The target was a bacterial GNAT-family toxin from a toxin-antitoxin system.

Target sequence: MSTNYIDCQLLNKMERQPSFSSFDCGDPFLDSFAPKKLANADANNDSRVYVAVDGDIGVGYATMKVFMLSNDEYKILSGKYPRQVPVVMLDQIAVDKAYQGKGIGKRLMRKVLEATVLVNELAAAKGLALWAHPRAKDFYESLGFEAIPDATKQVQDVELTLMFIHVETILDALK

Starting minibinder sequence: NEELKEESKEITEYRRKKAEEYQKKYDEAVEELKESGGKDEELKERIEELEDVYDEMAQVMGSFMAFMDLSEQQ

Folding the sequences together gives this model.
Amino acid sequence: MSTNYIDCQLLNKMERQPSFSSFDCGDPFLDSFAPKKLANADANNDSRVYVAVDGDIGVGYATMKVFMLSNDEYKILSGKYPRQVPVVMLDQIAVDKAYQGKGIGKRLMRKVLEATVLVNELAAAKGLALWAHPRAKDFYESLGFEAIPDATKQVQDVELTLMFIHVETILDALK
Amino acid sequence: NEELKEESKEITEYRRKKAEEYQKKYDEAVEELKESGGKDEELKERIEELEDVYDEMAQVMGSFMAFMDLSEQQ
């Protein structure tokens, strides 16, 4: 049992870097990103990374960053609002195929939600945003994300939808 | 649902073939840049464009893999 526990940690707090050389989540671009770019993105402060590890082996990850969304473009907040909305942006979340179905994705997502609360406490953030694949929209809605009206973009012939969860909603869900 | 699983396999195969294609183009451009002594600005721009395409391809599936992990649990 204890040898099967998968710990989720901030990459920049780890004493020893996990290996992603064998990582296979089922998508070749994410599989390539993990061993090639993940550590450097964190070291350069381009992203913060939560990793799921089995010993020294990386078996999952999530990347996030601070970001400014245009409220004029996306109508994220109603009423009187700033033109730029500070958020945490989740860019990627992936779990190795051999470790899928074990709740690792949920644990990574919870870490990102908790980190969003911490970012708000330290430097202000209105919530957590992501660009959702069409097949993932219902899942993120079940977590409390809302699709922002008319906020879509075409990336490689796929329409992604901007989705957002308010930090107050995260706080209520975590209690 | 077998129809959704079959679509996922087709998307994965398409993306695998694209990843191989882009990796080959990237490796060739990097080798050519090395042969130029690192001074060919058109090659540098081409490499940057390929890196941008890679990032876009990763973005398409970035939020989706979490969905697939959680969906398989249910």

All structures and binding outcomes described here were computed, not measured.

The binder was first altered by Leu4→Asp + Ile11→Gln. Its predicted grip on the target was thereby loosened. Both residues lay in the binder's first helix and had only grazed the target's Arg135. The variant could not be placed reliably on the target, so its new contacts were unknown. Replacing nonpolar side chains with polar ones may have disturbed the helix or the edge of the interface, but neither mutation was tested alone. The starting design remained the current lead.

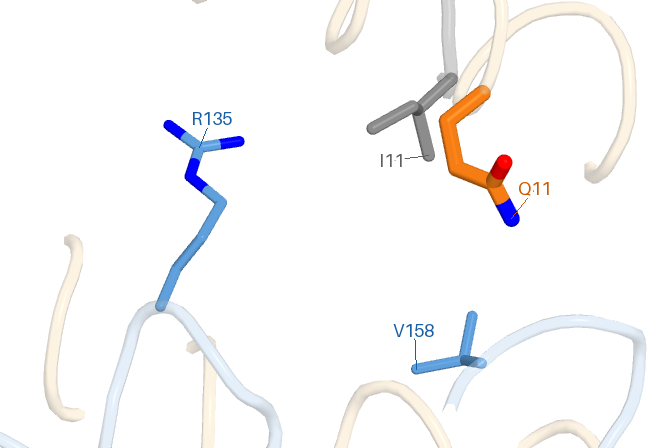
Ile11→Gln beside the target's Arg135 and Val158, with the old side chain in gray, the new one in orange and target residues in blue. Here and below, any dashes link polar atoms that lie close in one sampled model; only those that persist from model to model count as bonds in the text.

Modelling Glu56→Tyr + Met57→Leu suggested much poorer binding to the target. In the binder's second helix, Glu56 had rested against the target's Val155 and hydrogen-bonded to its Gln156, while Met57 had touched the target's Phe29 and Gln156. No dependable arrangement of the complex emerged. Tyrosine replaced a carboxylate with a large ring, and leucine is shorter and less flexible than methionine, so either could have spoiled the fit around Gln156. The pair was dropped.

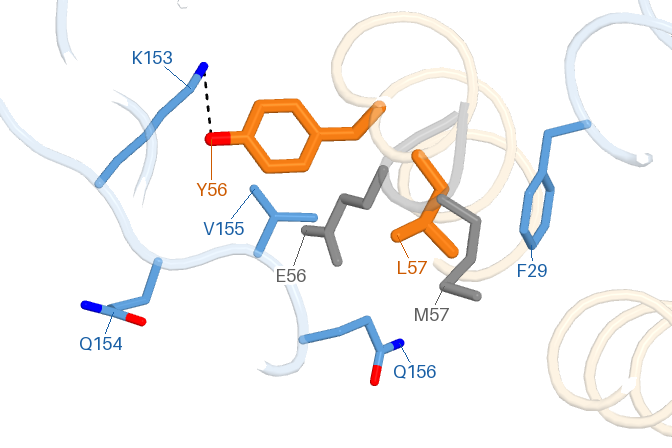
Glu56→Tyr + Met57→Leu near the target's Phe29, Val155 and Gln156.

Following Tyr54→Val + Gly62→Ile, the binder was expected to bind far less tightly than the current lead. Both positions were in the second helix, where Tyr54 had lain against the target's Phe29 and Ser32 and Gly62 had made a backbone-to-backbone hydrogen bond with the target's Ile93. The variant's position on the target was uncertain. Valine could hardly match the reach of tyrosine, and isoleucine probably crowded a spot where glycine had let the backbones meet. Their effects could not be separated, and neither was kept.

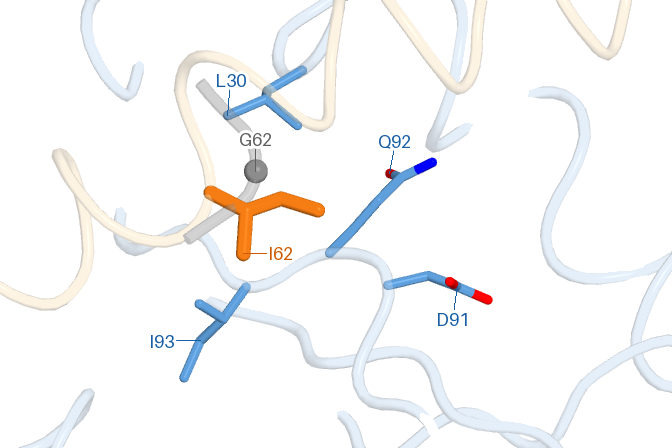
Gly62→Ile near the target's Leu30, Asp91, Gln92 and Ile93.

The next change was Ala66→Phe, and its computed effect was a tighter hold on the target. Ala66, in the binder's second helix, had reached only the target's Ile93. Phenylalanine kept that contact and extended to the target's Gly105, Lys106, Met109, Phe139 and Tyr140. The ring appeared to fill a largely hydrophobic pocket that a methyl group had left mostly empty. This evidently outweighed a cost nearby, where the binder's Asp69 lost its contact with the target's Val95 and its hydrogen bond to the Gly105 backbone. The variant became the current lead.

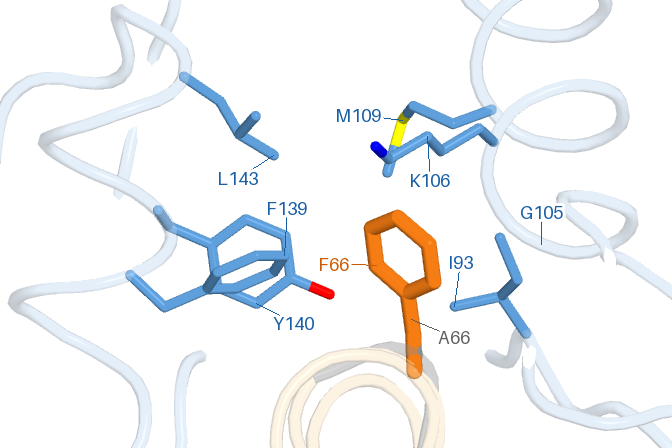
Ala66→Phe among the target's Ile93, Gly105, Lys106, Met109, Phe139 and Tyr140.

Following Glu3→Lys, the modelled complex showed improved binding. Neither side chain, near the start of the binder's first helix, made a consistent contact with the target. Far along the chain, the binder's Asp69 recovered its contact with the target's Val95 and its hydrogen bond to the Gly105 backbone, and gained a backbone-to-backbone bond with the target's Gly101. These may have contributed, but the contacts did not explain how a distant charge reversal produced them. Lys3 joined Phe66 in the current lead.

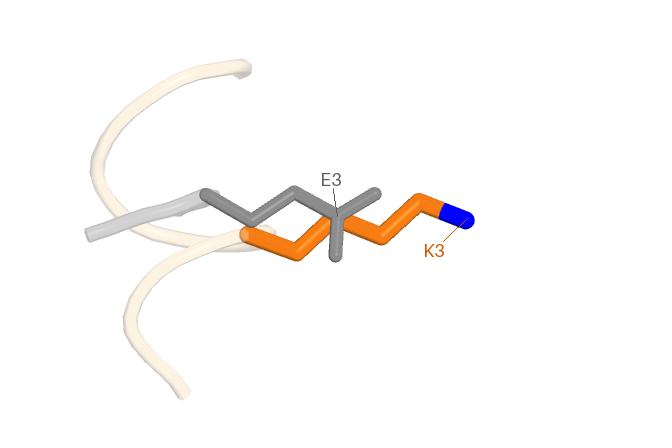
Glu3→Lys, with no target residue near enough to be drawn.

The binder was then altered by Phe64→Val, which greatly loosened its predicted grip. Phe64, in the second helix, had lain against the target's His133 and Arg135, whereas valine reached only His133. The backbone hydrogen-bond partner of the binder's Ser63 switched from the target's Trp131 to His133, and the binder's Lys18 picked up a contact with the target's Phe29. A flat aromatic ring suits histidine and arginine neighbours, and the short, branched valine probably covered too little of that surface. Phe64 was retained.

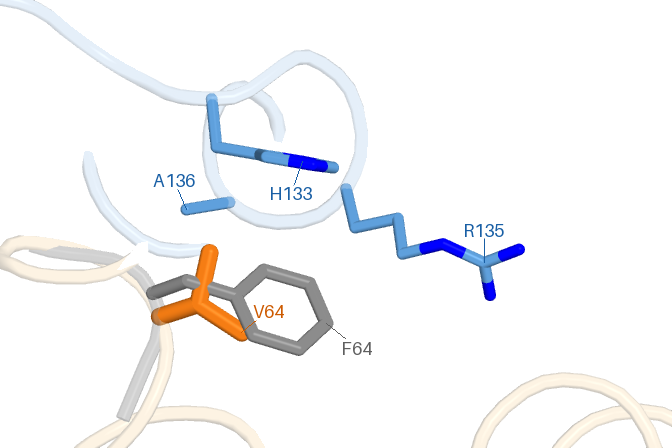
Phe64→Val beside the target's His133, Arg135 and Ala136.

Modelling Met61→Thr suggested much poorer binding. Met61, in the binder's second helix, had rested against the target's Asp27, and without it the binder found no well-defined placement. Threonine is shorter, more polar and less suited to a helix than methionine, so it may have left a gap or unsettled this stretch. The old contact alone did not account for so large an effect. The mutation was discarded.

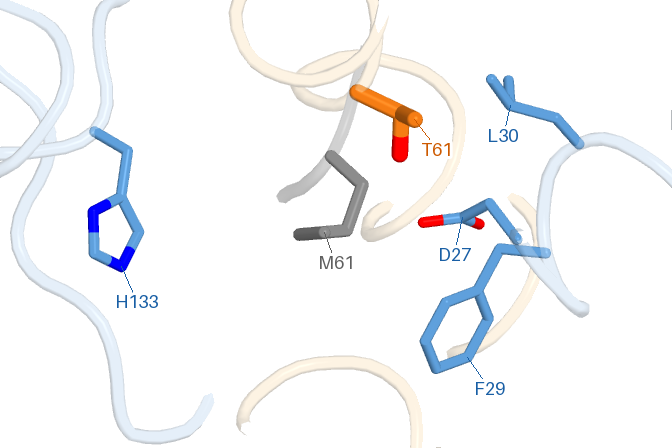
Met61→Thr near the target's Asp27, Phe29, Leu30 and His133.

Following Ser63→Tyr + Gln74→Tyr, the binder was predicted to bind far less tightly than the current lead. Ser63, in the second helix, had hydrogen-bonded to the backbone of the target's Trp131, touched the target's Tyr140 and bonded to it through its own backbone. Gln74, at the binder's tail, had no lasting target contact. The modelled complex was too uncertain to inspect. A bulky ring in the close quarters of position 63 seemed the likelier cause, although the pairing left that unproven. Neither tyrosine was carried forward.

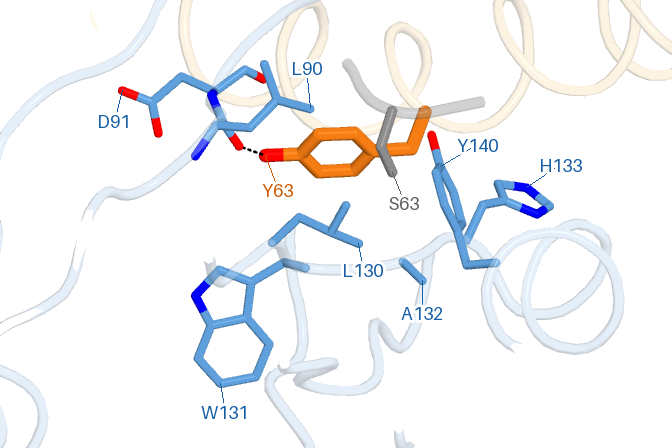
Ser63→Tyr near the target's Leu130, Trp131, His133 and Tyr140.

With the change Glu72→Asp, the computed hold on the target was neither appreciably tighter nor looser. Glu72, near the end of the binder's second helix, had touched the target's Gln100. The shorter aspartate kept the charge but lost the contact, and the backbone bond between the binder's Asp69 and the target's Gly101 also disappeared. Neither interaction therefore seemed essential. The current lead kept Glu72.

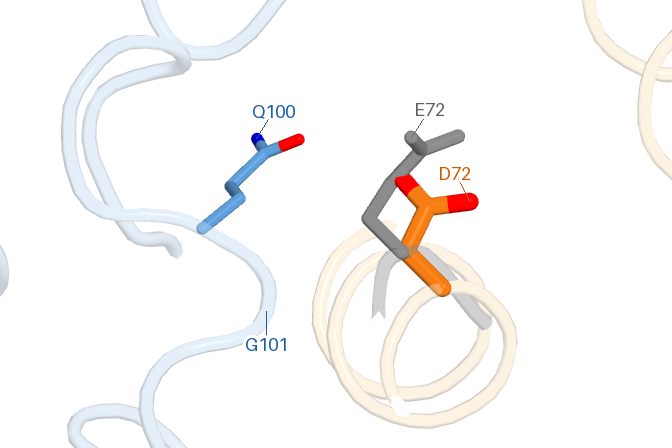
Glu72→Asp beside the target's Gln100 and Gly101.

Following Arg16→Phe + Gln59→Ala, the complex showed severely impaired predicted binding. In the binder's first helix, phenylalanine settled against the target's Pro28, which arginine had only brushed. In the second, Gln59 had lightly touched the target's Trp131, Lys153, Val155 and Leu160, while alanine skimmed Asp91, Gln92 and Trp131. The binder's Tyr22 gained a hydrogen bond to the target's Gln156 and its Val60 reached the target's Leu160, but its Gly62 and Asp69 lost their backbone bonds to the target's Ile93 and Gly101. The second helix may have sat less well, though neither mutation could be singled out. Both were dropped.

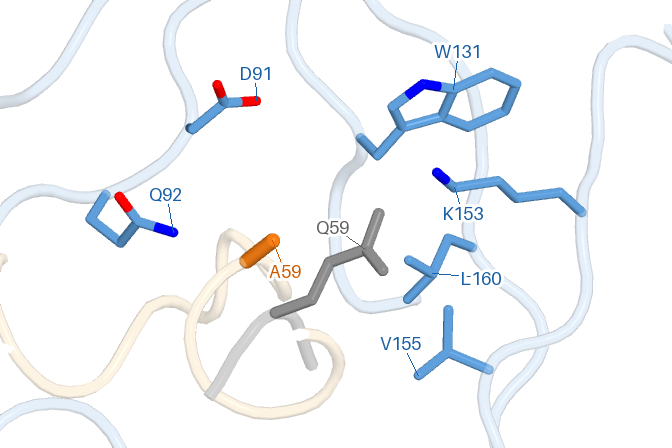
Gln59→Ala near the target's Asp91, Gln92, Trp131, Lys153, Val155 and Leu160.

The binder was altered by Phe64→Trp, and its modelled grip was loosened. Tryptophan met the same target residues as phenylalanine, His133 and Arg135, so its extra bulk brought no new partner. The binder's Asp69 lost its backbone bond to the target's Gly101, but that had also happened harmlessly with Glu72→Asp, so the contacts did not settle the cause. Together with the larger drop for valine, this suggested a site suited to an aromatic ring of phenylalanine's size. Phe64 stayed.

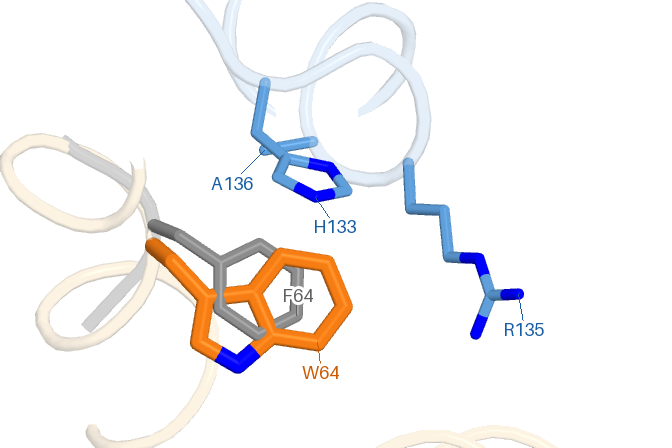
Phe64→Trp beside the target's His133, Arg135 and Ala136.

Modelling Glu51→Trp suggested much poorer binding. Glu51, in the binder's second helix, had made only glancing contact with the target's Lys37, yet the variant could not be positioned with any certainty. Tryptophan removed a negative charge near the target's Lys36 and Lys37 and put a large ring in its place. Lost attraction or crowding was plausible, but the faint original contact did not explain the size of the drop. The current lead was unchanged.

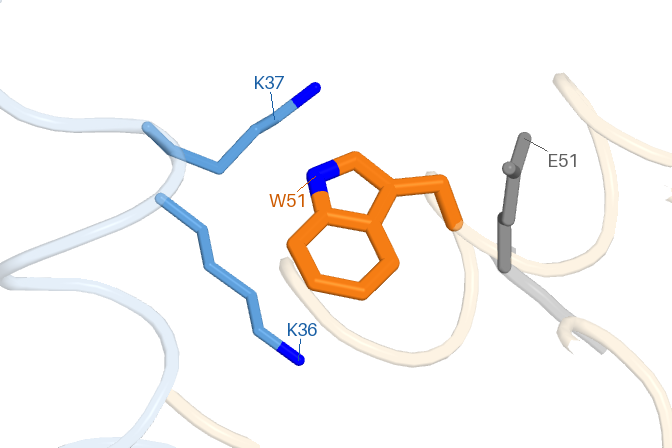
Glu51→Trp near the target's Lys36 and Lys37.

Following Glu72→Met + Gln74→Asn, the binder was expected to bind less tightly than the current lead. Methionine gave up the contact with the target's Gln100 and only brushed its Gly101, while binder position 74 stayed free of the target. Elsewhere, the binder's Glu56 and Gly62 lost their hydrogen bonds to the target's Gln156 and Ile93, and its Met65 left the target's Ala94. New contacts from the binder's Tyr22 to the target's Gln156, and from its Ala58 to the target's Leu30 and Phe33, apparently did not compensate. Since Asp72 had lost Gln100 without penalty, these wider shifts seemed the likelier cause, though their origin was unclear. The pair was not kept.

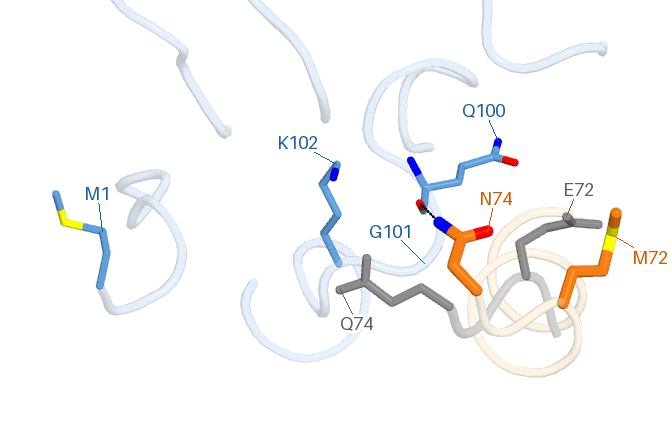
Glu72→Met + Gln74→Asn near the target's Gln100, Gly101 and Lys102.

The change Ser63→Thr + Leu70→Trp gave a tighter predicted hold on the target. Threonine preserved serine's interactions with the target's Trp131 and Tyr140 and added contact with its Leu130, suggesting room for a methyl group beside the hydroxyl. Further along the second helix, Leu70 had touched only the target's Phe139, whereas tryptophan also covered Lys106 and Leu143. The binder's Phe64 now reached the target's Ala136, and its Phe66 gained contact with the target's Leu143 and a backbone bond to Ile93. Both mutations plausibly improved nonpolar packing, but their shares were unknown. Both entered the current lead.

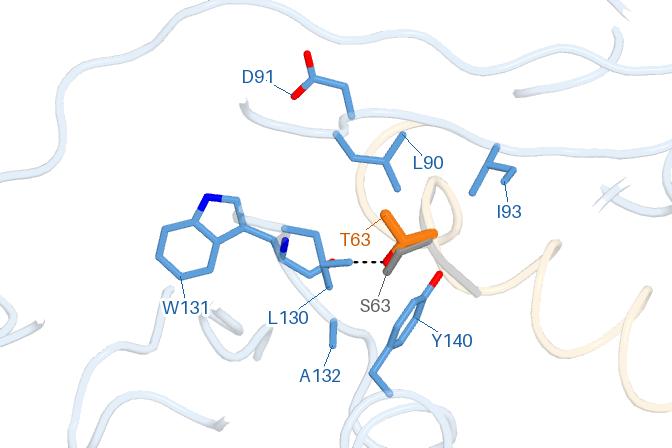
Ser63→Thr near the target's Leu130, Trp131 and Tyr140.

Following Met57→Gly, the modelled complex showed impaired binding. The binder's Met57 had sat firmly against the target's Phe29 and Gln156, which glycine scarcely reached, and the neighbouring Glu56 lost its hydrogen bond to Gln156. The binder's Tyr14 and Val53 formed hydrogen bonds to the target's Asp157 and Gln156, respectively, and its Ala58 met the target's Phe33. These apparently could not offset the missing side chain, and glycine may also have weakened the helix. Met57 was retained.

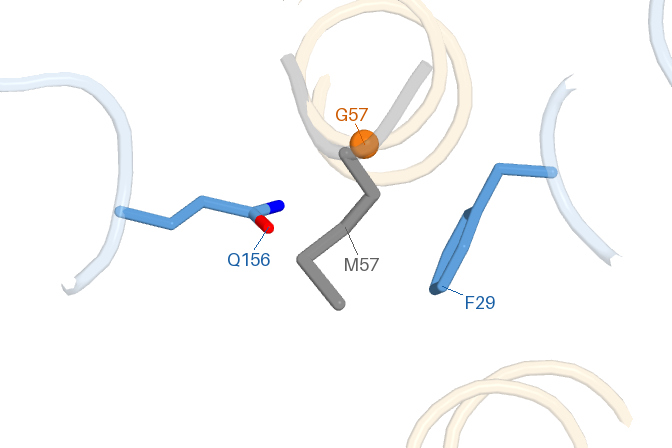
Met57→Gly beside the target's Phe29 and Gln156.

The binder was altered by Arg16→Lys, which left its predicted grip about as it was. Lysine, in the first helix, lay more closely against the target's Pro28 than arginine had, but its positive charge sat near the target's Lys97. The added contact and the repulsion may have cancelled, or both may have been too small to matter. The current lead kept Arg16.

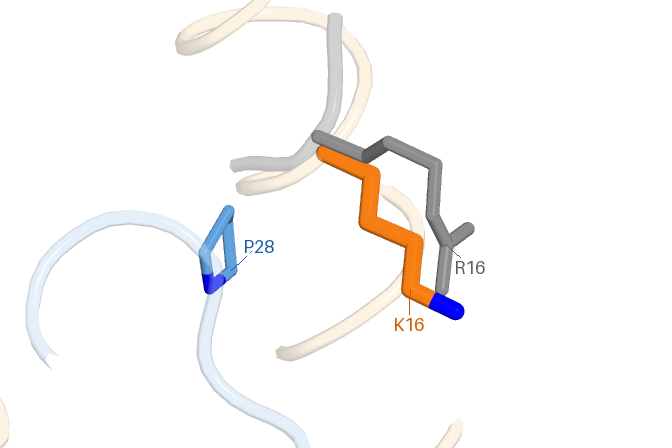
Arg16→Lys beside the target's Pro28.

The best design overall carried Glu3→Lys + Ser63→Thr + Ala66→Phe + Leu70→Trp. It was predicted to bind far better than the starting design, with a confidently modelled interface.

Final sequence: NEKLKEESKEITEYRRKKAEEYQKKYDEAVEELKESGGKDEELKERIEELEDVYDEMAQVMGTFMFFMDWSEQQ

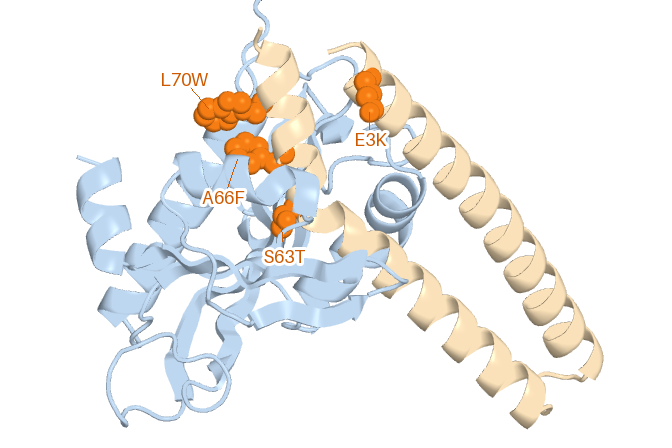
The whole final complex, with the target in pale blue, the binder in pale orange and the side chains that differ from the start as orange spheres.

The predictions favored a binder whose second helix carried most of the interface. Its clearest preference was for phenylalanine at position 66, in the target pocket lined by Ile93, Met109, Phe139 and Tyr140, with the binder's Phe67 and Trp70 extending the aromatic cover around the target's Phe139. The middle of that helix appeared to need a close fit: glycine at 62 against the target's Ile93 backbone, a small hydroxyl side chain at 63 for the target's Trp131 backbone, and phenylalanine at 64 against the target's His133 and Arg135. Methionine was preferred at binder positions 57 and 61.

Around this core, the favored design surrounded the target's Phe29 with Arg15, Ala19, Tyr22, Tyr54, Met57 and Ala58. It kept salt bridges from Arg15 and Asp55 to the target's Asp27 and Lys37, and hydrogen bonds from Glu56 to the target's Gln156 and from Asp69 to the backbone of the target's Gly101 and Gly105. Lys3 helped for reasons the contacts left open, and conservative swaps at binder positions 16 and 72 made little difference. The predictions argued against shortening Met57 or Met61, replacing Phe64 with valine or tryptophan, and putting tryptophan in place of Glu51. Bulky side chains at 62 and 63 also looked best avoided, although that evidence came only from paired mutations.